Substitutions in an antibody against a DUF4314 protein

The target is a DUF4314 domain-containing protein from Bradyrhizobium: MRKPPFANGDRIRLIAMVDDPAPVAPGTEGTVSGEPTFFDQSWDVPVQWDNGRTLSMVVPPDTAEKI

The starting antibody Fv, numbered sequentially along each chain (H: heavy, L: light, target residues unprefixed), is: VH: QVQLVQSGAEVKKPGSSVKVSCKASGGDFSNYYDSWVRQAPGQGLEWMGWIDPKNGETNYAQKFQGRVIITADESSNTAYMELNSLKSEDTAVYYCAKLVVFPSGGGPGQAHLLIVIWGQGTMVTVSS VL: DIVLTQTPLSLPVSLGDQASISCRSSQSLLDSDGKNQLHWYLQKPGQSPKLLIYKASKRLSGVPDRFSGSGSGTDFTLKISRVEAEDLGVYFCSQGLTSSQITFGAGTKLELK

Every structure and binding outcome here comes from computation, not experiment.

What does L:Tyr54 to Ser do, given that this framework tyrosine lies against the target's Phe39 and Asp40 and hydrogen-bonds to the latter?

Prediction: The mutant scores far below the start, which remains the working design. It cannot be placed reliably on the target; serine is probably too short to replace the ring's contacts.

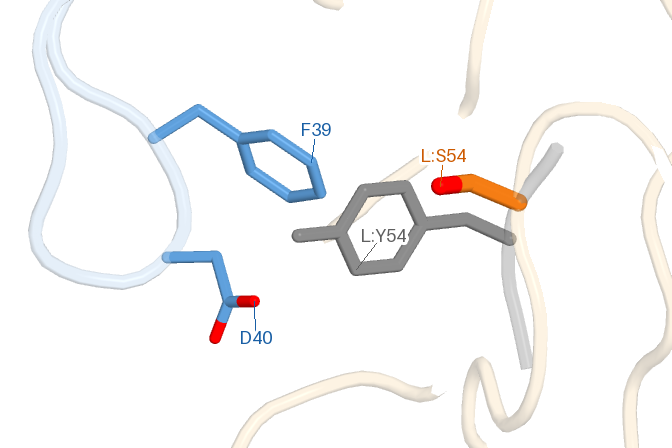
L:Tyr54 to Ser near Phe39 and Asp40, with the old side chain gray, the new one orange and target residues blue. In every panel, a dashed line is a polar contact in that particular model; the text goes by what most predictions agree on, which may be fewer bonds.

What about H:Val116 to Ala, at a CDR-H3 position touching Phe39?

Prediction: This is expected to help, and the mutant becomes the working design. Alanine still meets Phe39, and its smaller size may let the ring settle more comfortably.

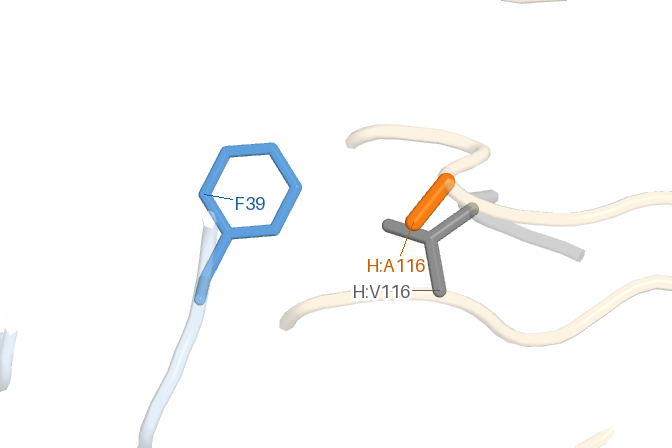
H:Val116 to Ala beside Phe39.

How do H:Val100 to Glu and L:Leu60 to Asn fare? Both original residues contact Phe39, and the leucine also reaches Asp40.

Prediction: The pair badly underperforms in silico, giving no dependable binding geometry. Polar groups likely suit the greasy surroundings of Phe39 poorly, though neither substitution is tested alone.

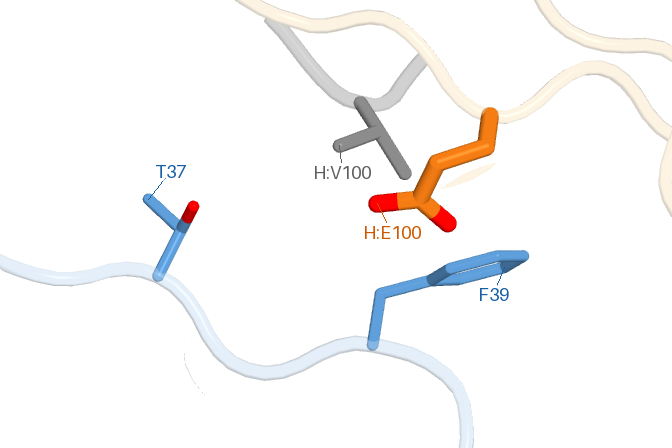
H:Val100 to Glu with Thr37 and Phe39.

What follows from H:Tyr32 to Phe, where the CDR-H1 tyrosine rests on Thr37 and hydrogen-bonds to the Phe38 backbone?

Prediction: It scores below the working design. Phenylalanine only grazes Phe38, suggesting that the hydroxyl matters more than a salt bridge gained between L:Lys55 and Asp44.

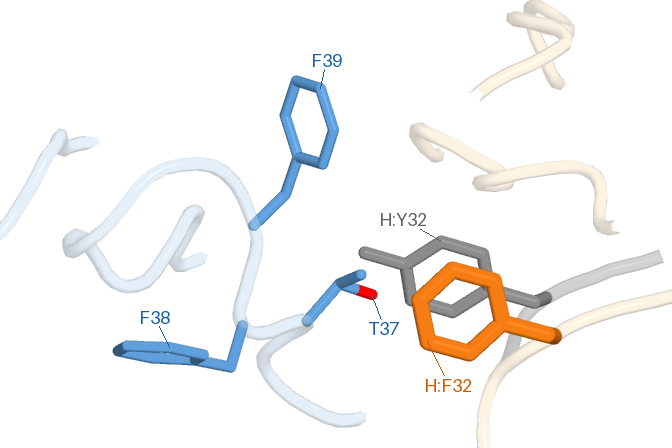
H:Tyr32 to Phe alongside Thr37, Phe38 and Phe39.

What if H:Gly105 to Glu accompanies H:Leu114 to Arg? The glycine backbone hydrogen-bonds to Thr54, while the leucine touches Phe39.

Prediction: Together they are expected to hurt. Glutamate bonds to Thr54 and arginine still meets Phe39, while Thr37 trades contact with H:Tyr32 for a bond to H:Val101. Charge beside Phe39 is one possible cost.

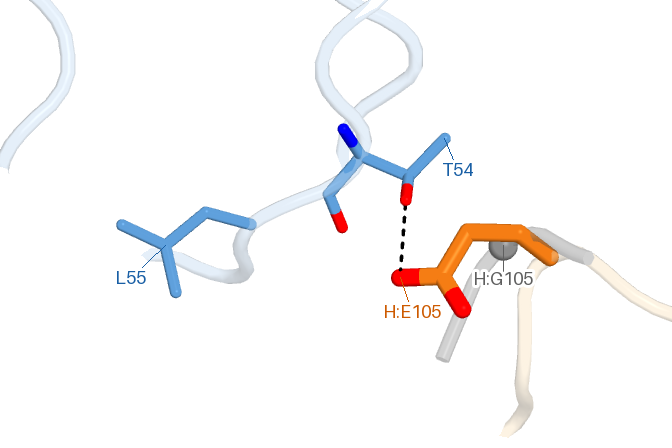
H:Gly105 to Glu near Thr54 and Leu55.

How about H:Gly105 to Ser, H:Ala111 to Leu, H:Ile115 to Leu and H:Ala116 to Val? Beforehand, only H:Gly105 and H:Ala116 make steady contacts, with Thr54 and Phe39 respectively.

Prediction: This set is predicted to weaken binding greatly. Serine bonds to Thr54, valine touches Phe39, and neither leucine engages. Undoing the earlier alanine substitution may contribute, but the contacts do not explain so large a drop.

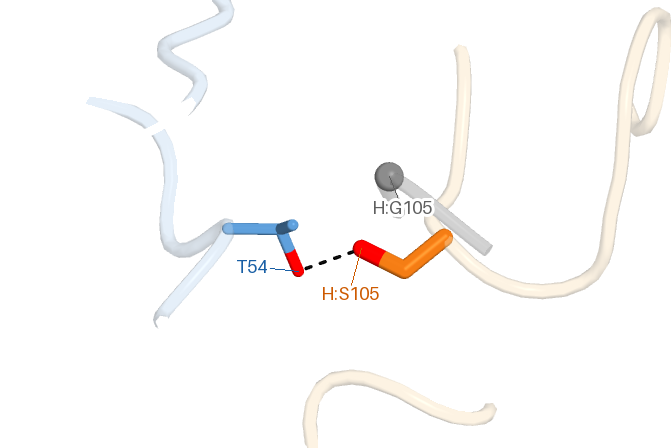
H:Gly105 to Ser beside Thr54.

What comes of H:Phe102 to Trp, H:Leu114 to Arg, L:Asp33 to Val and L:Tyr54 to Gln? In order, the originals contact Asp44; Phe39; Arg53 and Leu55; and Phe39 and Asp40.

Prediction: The mutant scores far below the working design, and its placement is uncertain. Losing L:Tyr54 again is a plausible cause, though any of the four could contribute.

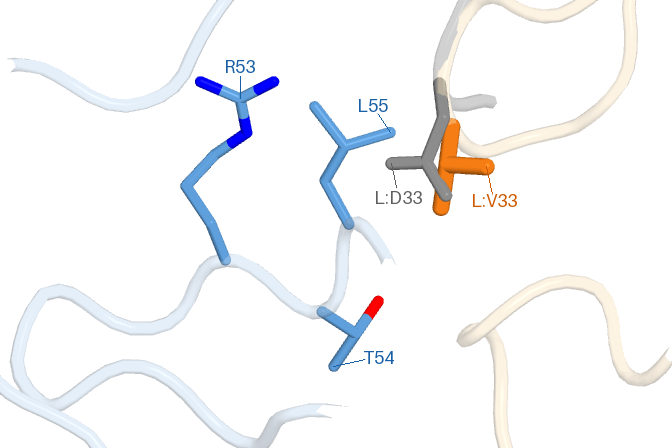
L:Asp33 to Val with Arg53, Thr54 and Leu55.

And H:Gly106 to Asp, L:Asp33 to Gly, L:Lys35 to Arg and L:Ser61 to Pro? H:Gly106 has no steady partner, L:Asp33 and L:Lys35 form salt bridges with Arg53 and Asp20, and L:Ser61 hydrogen-bonds to Asp40 and Gln41.

Prediction: These are expected to hurt considerably. The new aspartate bonds to Thr54, and arginine keeps Asp20 while adding Leu55 and Ser56. However, the Arg53 bridge disappears, L:Leu51 leaves Phe39, and proline cannot donate serine's hydrogen bonds. Those losses probably dominate.

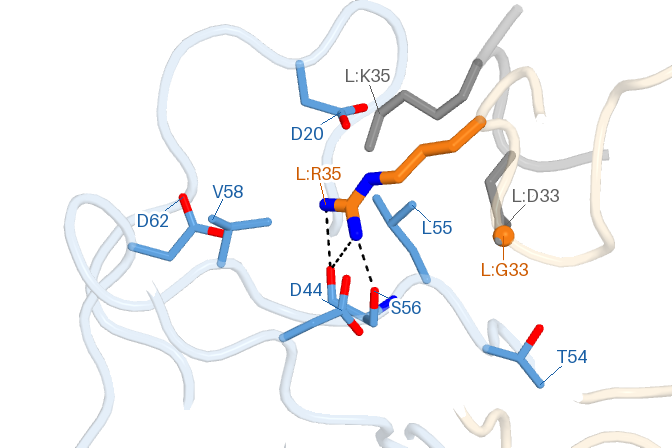
L:Lys35 to Arg and L:Asp33 to Gly among Asp20, Thr54, Leu55 and Ser56.

What about H:Ser104 to Gln with L:Asp33 to Gln? The serine brushes Thr54, while the aspartate pairs with Arg53 and touches Leu55.

Prediction: This mutant underperforms in silico. H:Gln104 finds no steady partner, and L:Gln33 meets Thr54 instead. Despite gains elsewhere, losing the Arg53 bridge and CDR-H1's bonds to the Pro36 and Phe38 backbone may be responsible.

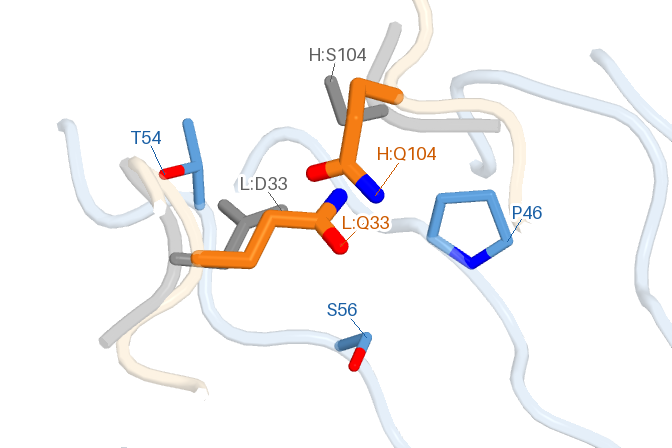
L:Asp33 to Gln and H:Ser104 to Gln near Pro46, Thr54 and Ser56, with the old binder overlaid on the new pose.

How do H:Asn31 to Ser and H:Gly106 to Tyr compare? The asparagine bonds to the Pro36 backbone and touches Thr37; the glycine has no lasting contact.

Prediction: They score about level with the working design and are not kept. Serine retains only Thr37 and tyrosine stays unengaged, so the Pro36 bond may be dispensable.

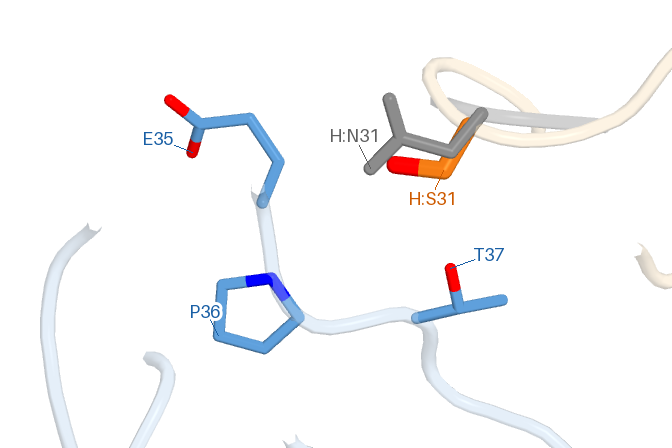
H:Asn31 to Ser beside Glu35, Pro36 and Thr37.

What happens with H:Gly105 to Asp and L:Gly34 to Leu? The first glycine bonds to Thr54 through its backbone, and the second skims Pro21.

Prediction: The pair is predicted to strengthen binding and joins the working design. Leucine lies against Pro21 and Ala22, while aspartate only brushes Thr54. The added nonpolar contact is a plausible reason, but the two effects are not separated.

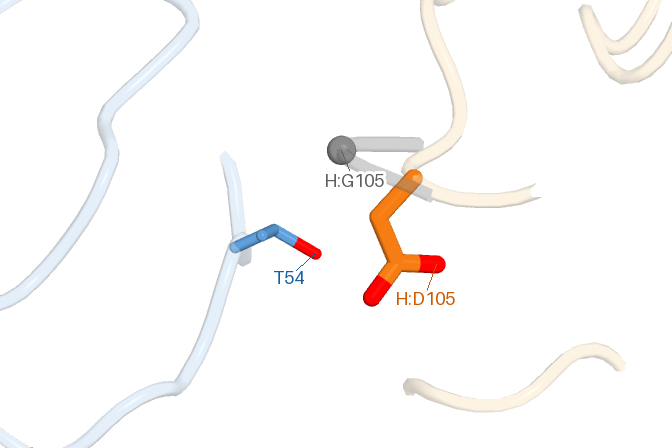
H:Gly105 to Asp near Thr54.

What of H:Pro103 to Leu, H:Leu114 to Trp, L:Asp33 to Glu and L:Lys58 to Asp? The proline and lysine graze Pro46 and Asp19 respectively, H:Leu114 meets Phe39, and L:Asp33 engages Arg53 and Leu55.

Prediction: The mutant severely underperforms in silico, with no trustworthy pose. Tryptophan might crowd Phe39, or losing proline might loosen CDR-H3, but the cause is unresolved.

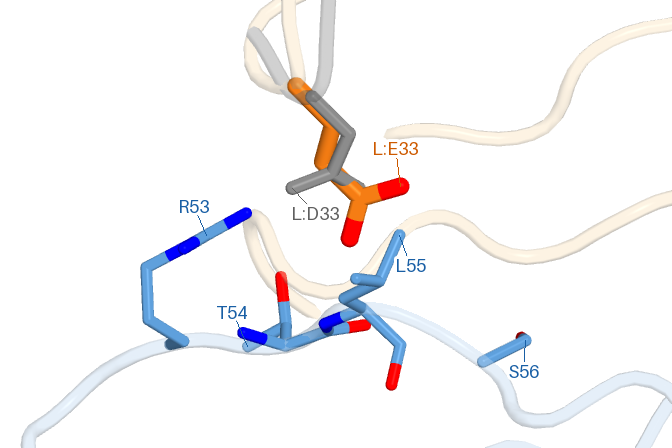
L:Asp33 to Glu near Arg53, Thr54, Leu55 and Ser56, with the mutant overlaid on the earlier design's pose.

What do H:Gln110 to Glu, H:Ala111 to Leu, L:Leu30 to Gln and L:Gln37 to Tyr do, at positions without steady target contact?

Prediction: The mutant scores above the working design and replaces it. None of the new residues engages the target, yet H:Asp105 takes over the Arg53 salt bridge from L:Asp33, the H:Ser104 backbone bonds to Thr54, and H:Asn31 meets Glu35. An indirect shift in loop shape seems likely.

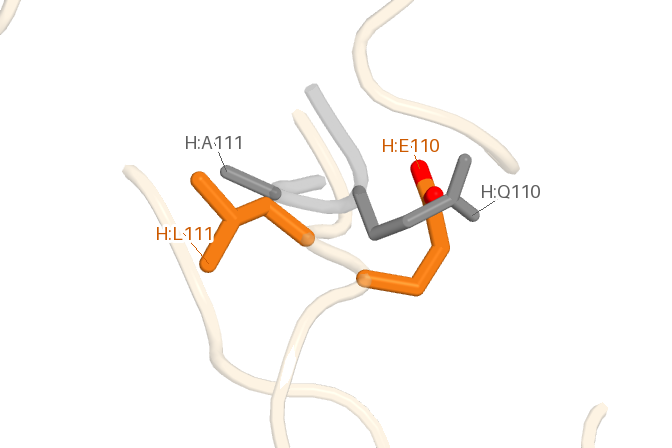
H:Gln110 to Glu and H:Ala111 to Leu, with no target residue close enough to draw.

How does H:Asp105 to Asn fare? The aspartate now pairs with Arg53, rests against Leu55 and hydrogen-bonds to the Thr54 and Leu55 backbone.

Prediction: It is predicted to weaken binding sharply. Asparagine makes just a hydrogen bond to Thr54. Since the side chains are similar in size, the negative charge appears to anchor this arrangement.

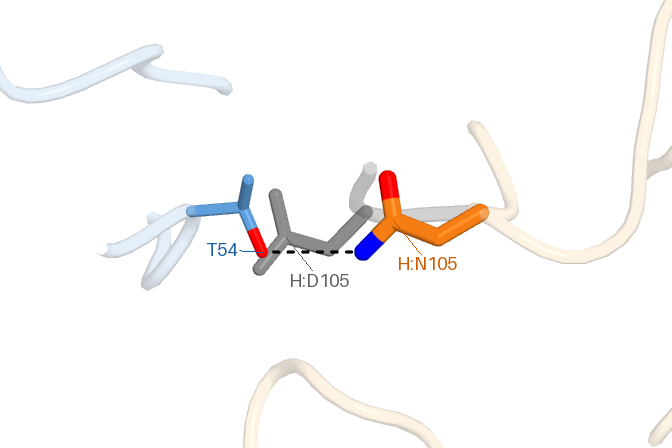
H:Asp105 to Asn beside Thr54, with the old binder overlaid on the new pose.

What about H:Ser104 to Leu and L:Ser32 to Pro? The first serine's backbone bonds to Thr54, and the second lightly touches Ala22.

Prediction: The combination is expected to hurt. Leucine preserves the backbone bond, while proline has no steady contact. Such small contact changes leave the result unexplained.

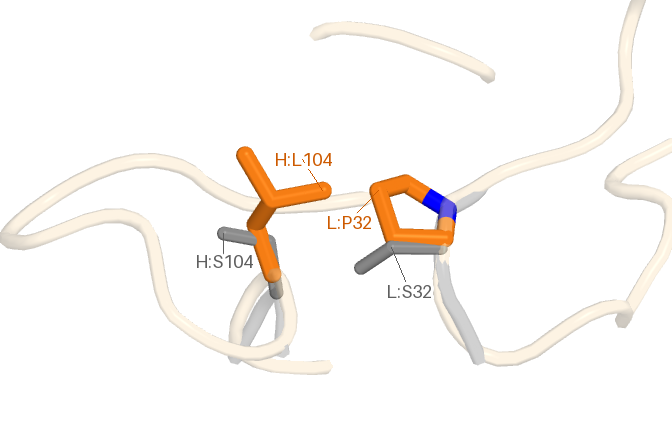
H:Ser104 to Leu and L:Ser32 to Pro, with no target residue near enough to show.

What results from H:Val100 to Pro, H:Asp105 to Ser, L:Asp33 to Glu and L:Leu97 to Phe? The valine touches Phe39, H:Asp105 holds Arg53 through Leu55, L:Asp33 skims Pro21, Ala22 and Leu55, and the leucine is unengaged.

Prediction: This mutant scores below the working design. Proline keeps Phe39, serine makes only a backbone bond to Thr54, and phenylalanine finds no partner. L:Glu33 takes up the Arg53 bridge and nearby backbone bonds, perhaps partly offsetting the loss of H:Asp105.

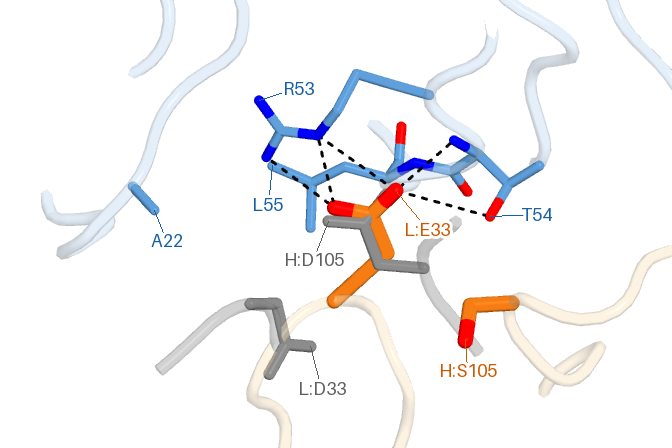
L:Asp33 to Glu and H:Asp105 to Ser with Ala22, Arg53, Thr54 and Leu55.

How do H:Phe102 to Tyr and L:Leu60 to Val fare, when the phenylalanine lies against Asp44 and the leucine against Phe39 and Asp40?

Prediction: Modelled binding is essentially unchanged, so the working design stays. Tyrosine keeps Asp44, while valine merely grazes Asp40. Both substitutions may be tolerated, or their effects may cancel.

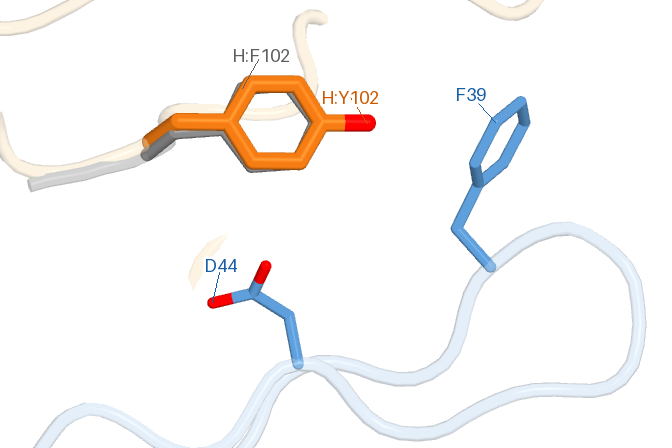
H:Phe102 to Tyr near Phe39 and Asp44.

The best design overall carries H:Gly105 to Asp, H:Gln110 to Glu, H:Ala111 to Leu, H:Val116 to Ala, L:Leu30 to Gln, L:Gly34 to Leu and L:Gln37 to Tyr. It scores far above the start, with a confidently predicted interface: VH: QVQLVQSGAEVKKPGSSVKVSCKASGGDFSNYYDSWVRQAPGQGLEWMGWIDPKNGETNYAQKFQGRVIITADESSNTAYMELNSLKSEDTAVYYCAKLVVFPSDGGPGELHLLIAIWGQGTMVTVSS VL: DIVLTQTPLSLPVSLGDQASISCRSSQSLQDSDLKNYLHWYLQKPGQSPKLLIYKASKRLSGVPDRFSGSGSGTDFTLKISRVEAEDLGVYFCSQGLTSSQITFGAGTKLELK

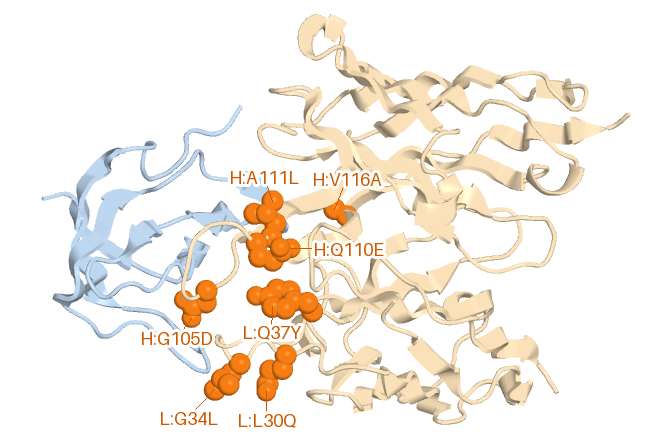
The final complex, with the target pale blue, the binder pale orange and side chains that differ from the start as orange spheres.

For this target, the predictions favor a nonpolar pocket around Phe39, built from H:Val100, H:Leu114, L:Leu51, L:Tyr54 and L:Leu60, with a small alanine at H:116. At its rim they favor hydroxyl groups: L:Tyr54 and L:Ser61 for Asp40, and H:Tyr32 for the Phe38 backbone.

They also favor a carboxylate facing Arg53 and the Thr54 and Leu55 backbone, supplied in the best design by H:Asp105. That design covers Pro21 and Ala22 with nonpolar L:Leu34 and meets Asp20 with positive L:Lys35.

The clearest things to avoid are shrinking L:Tyr54, removing the H:Tyr32 hydroxyl and neutralizing H:Asp105. Charged or oversized residues around Phe39 also look unfavorable, although that evidence comes only from combined substitutions.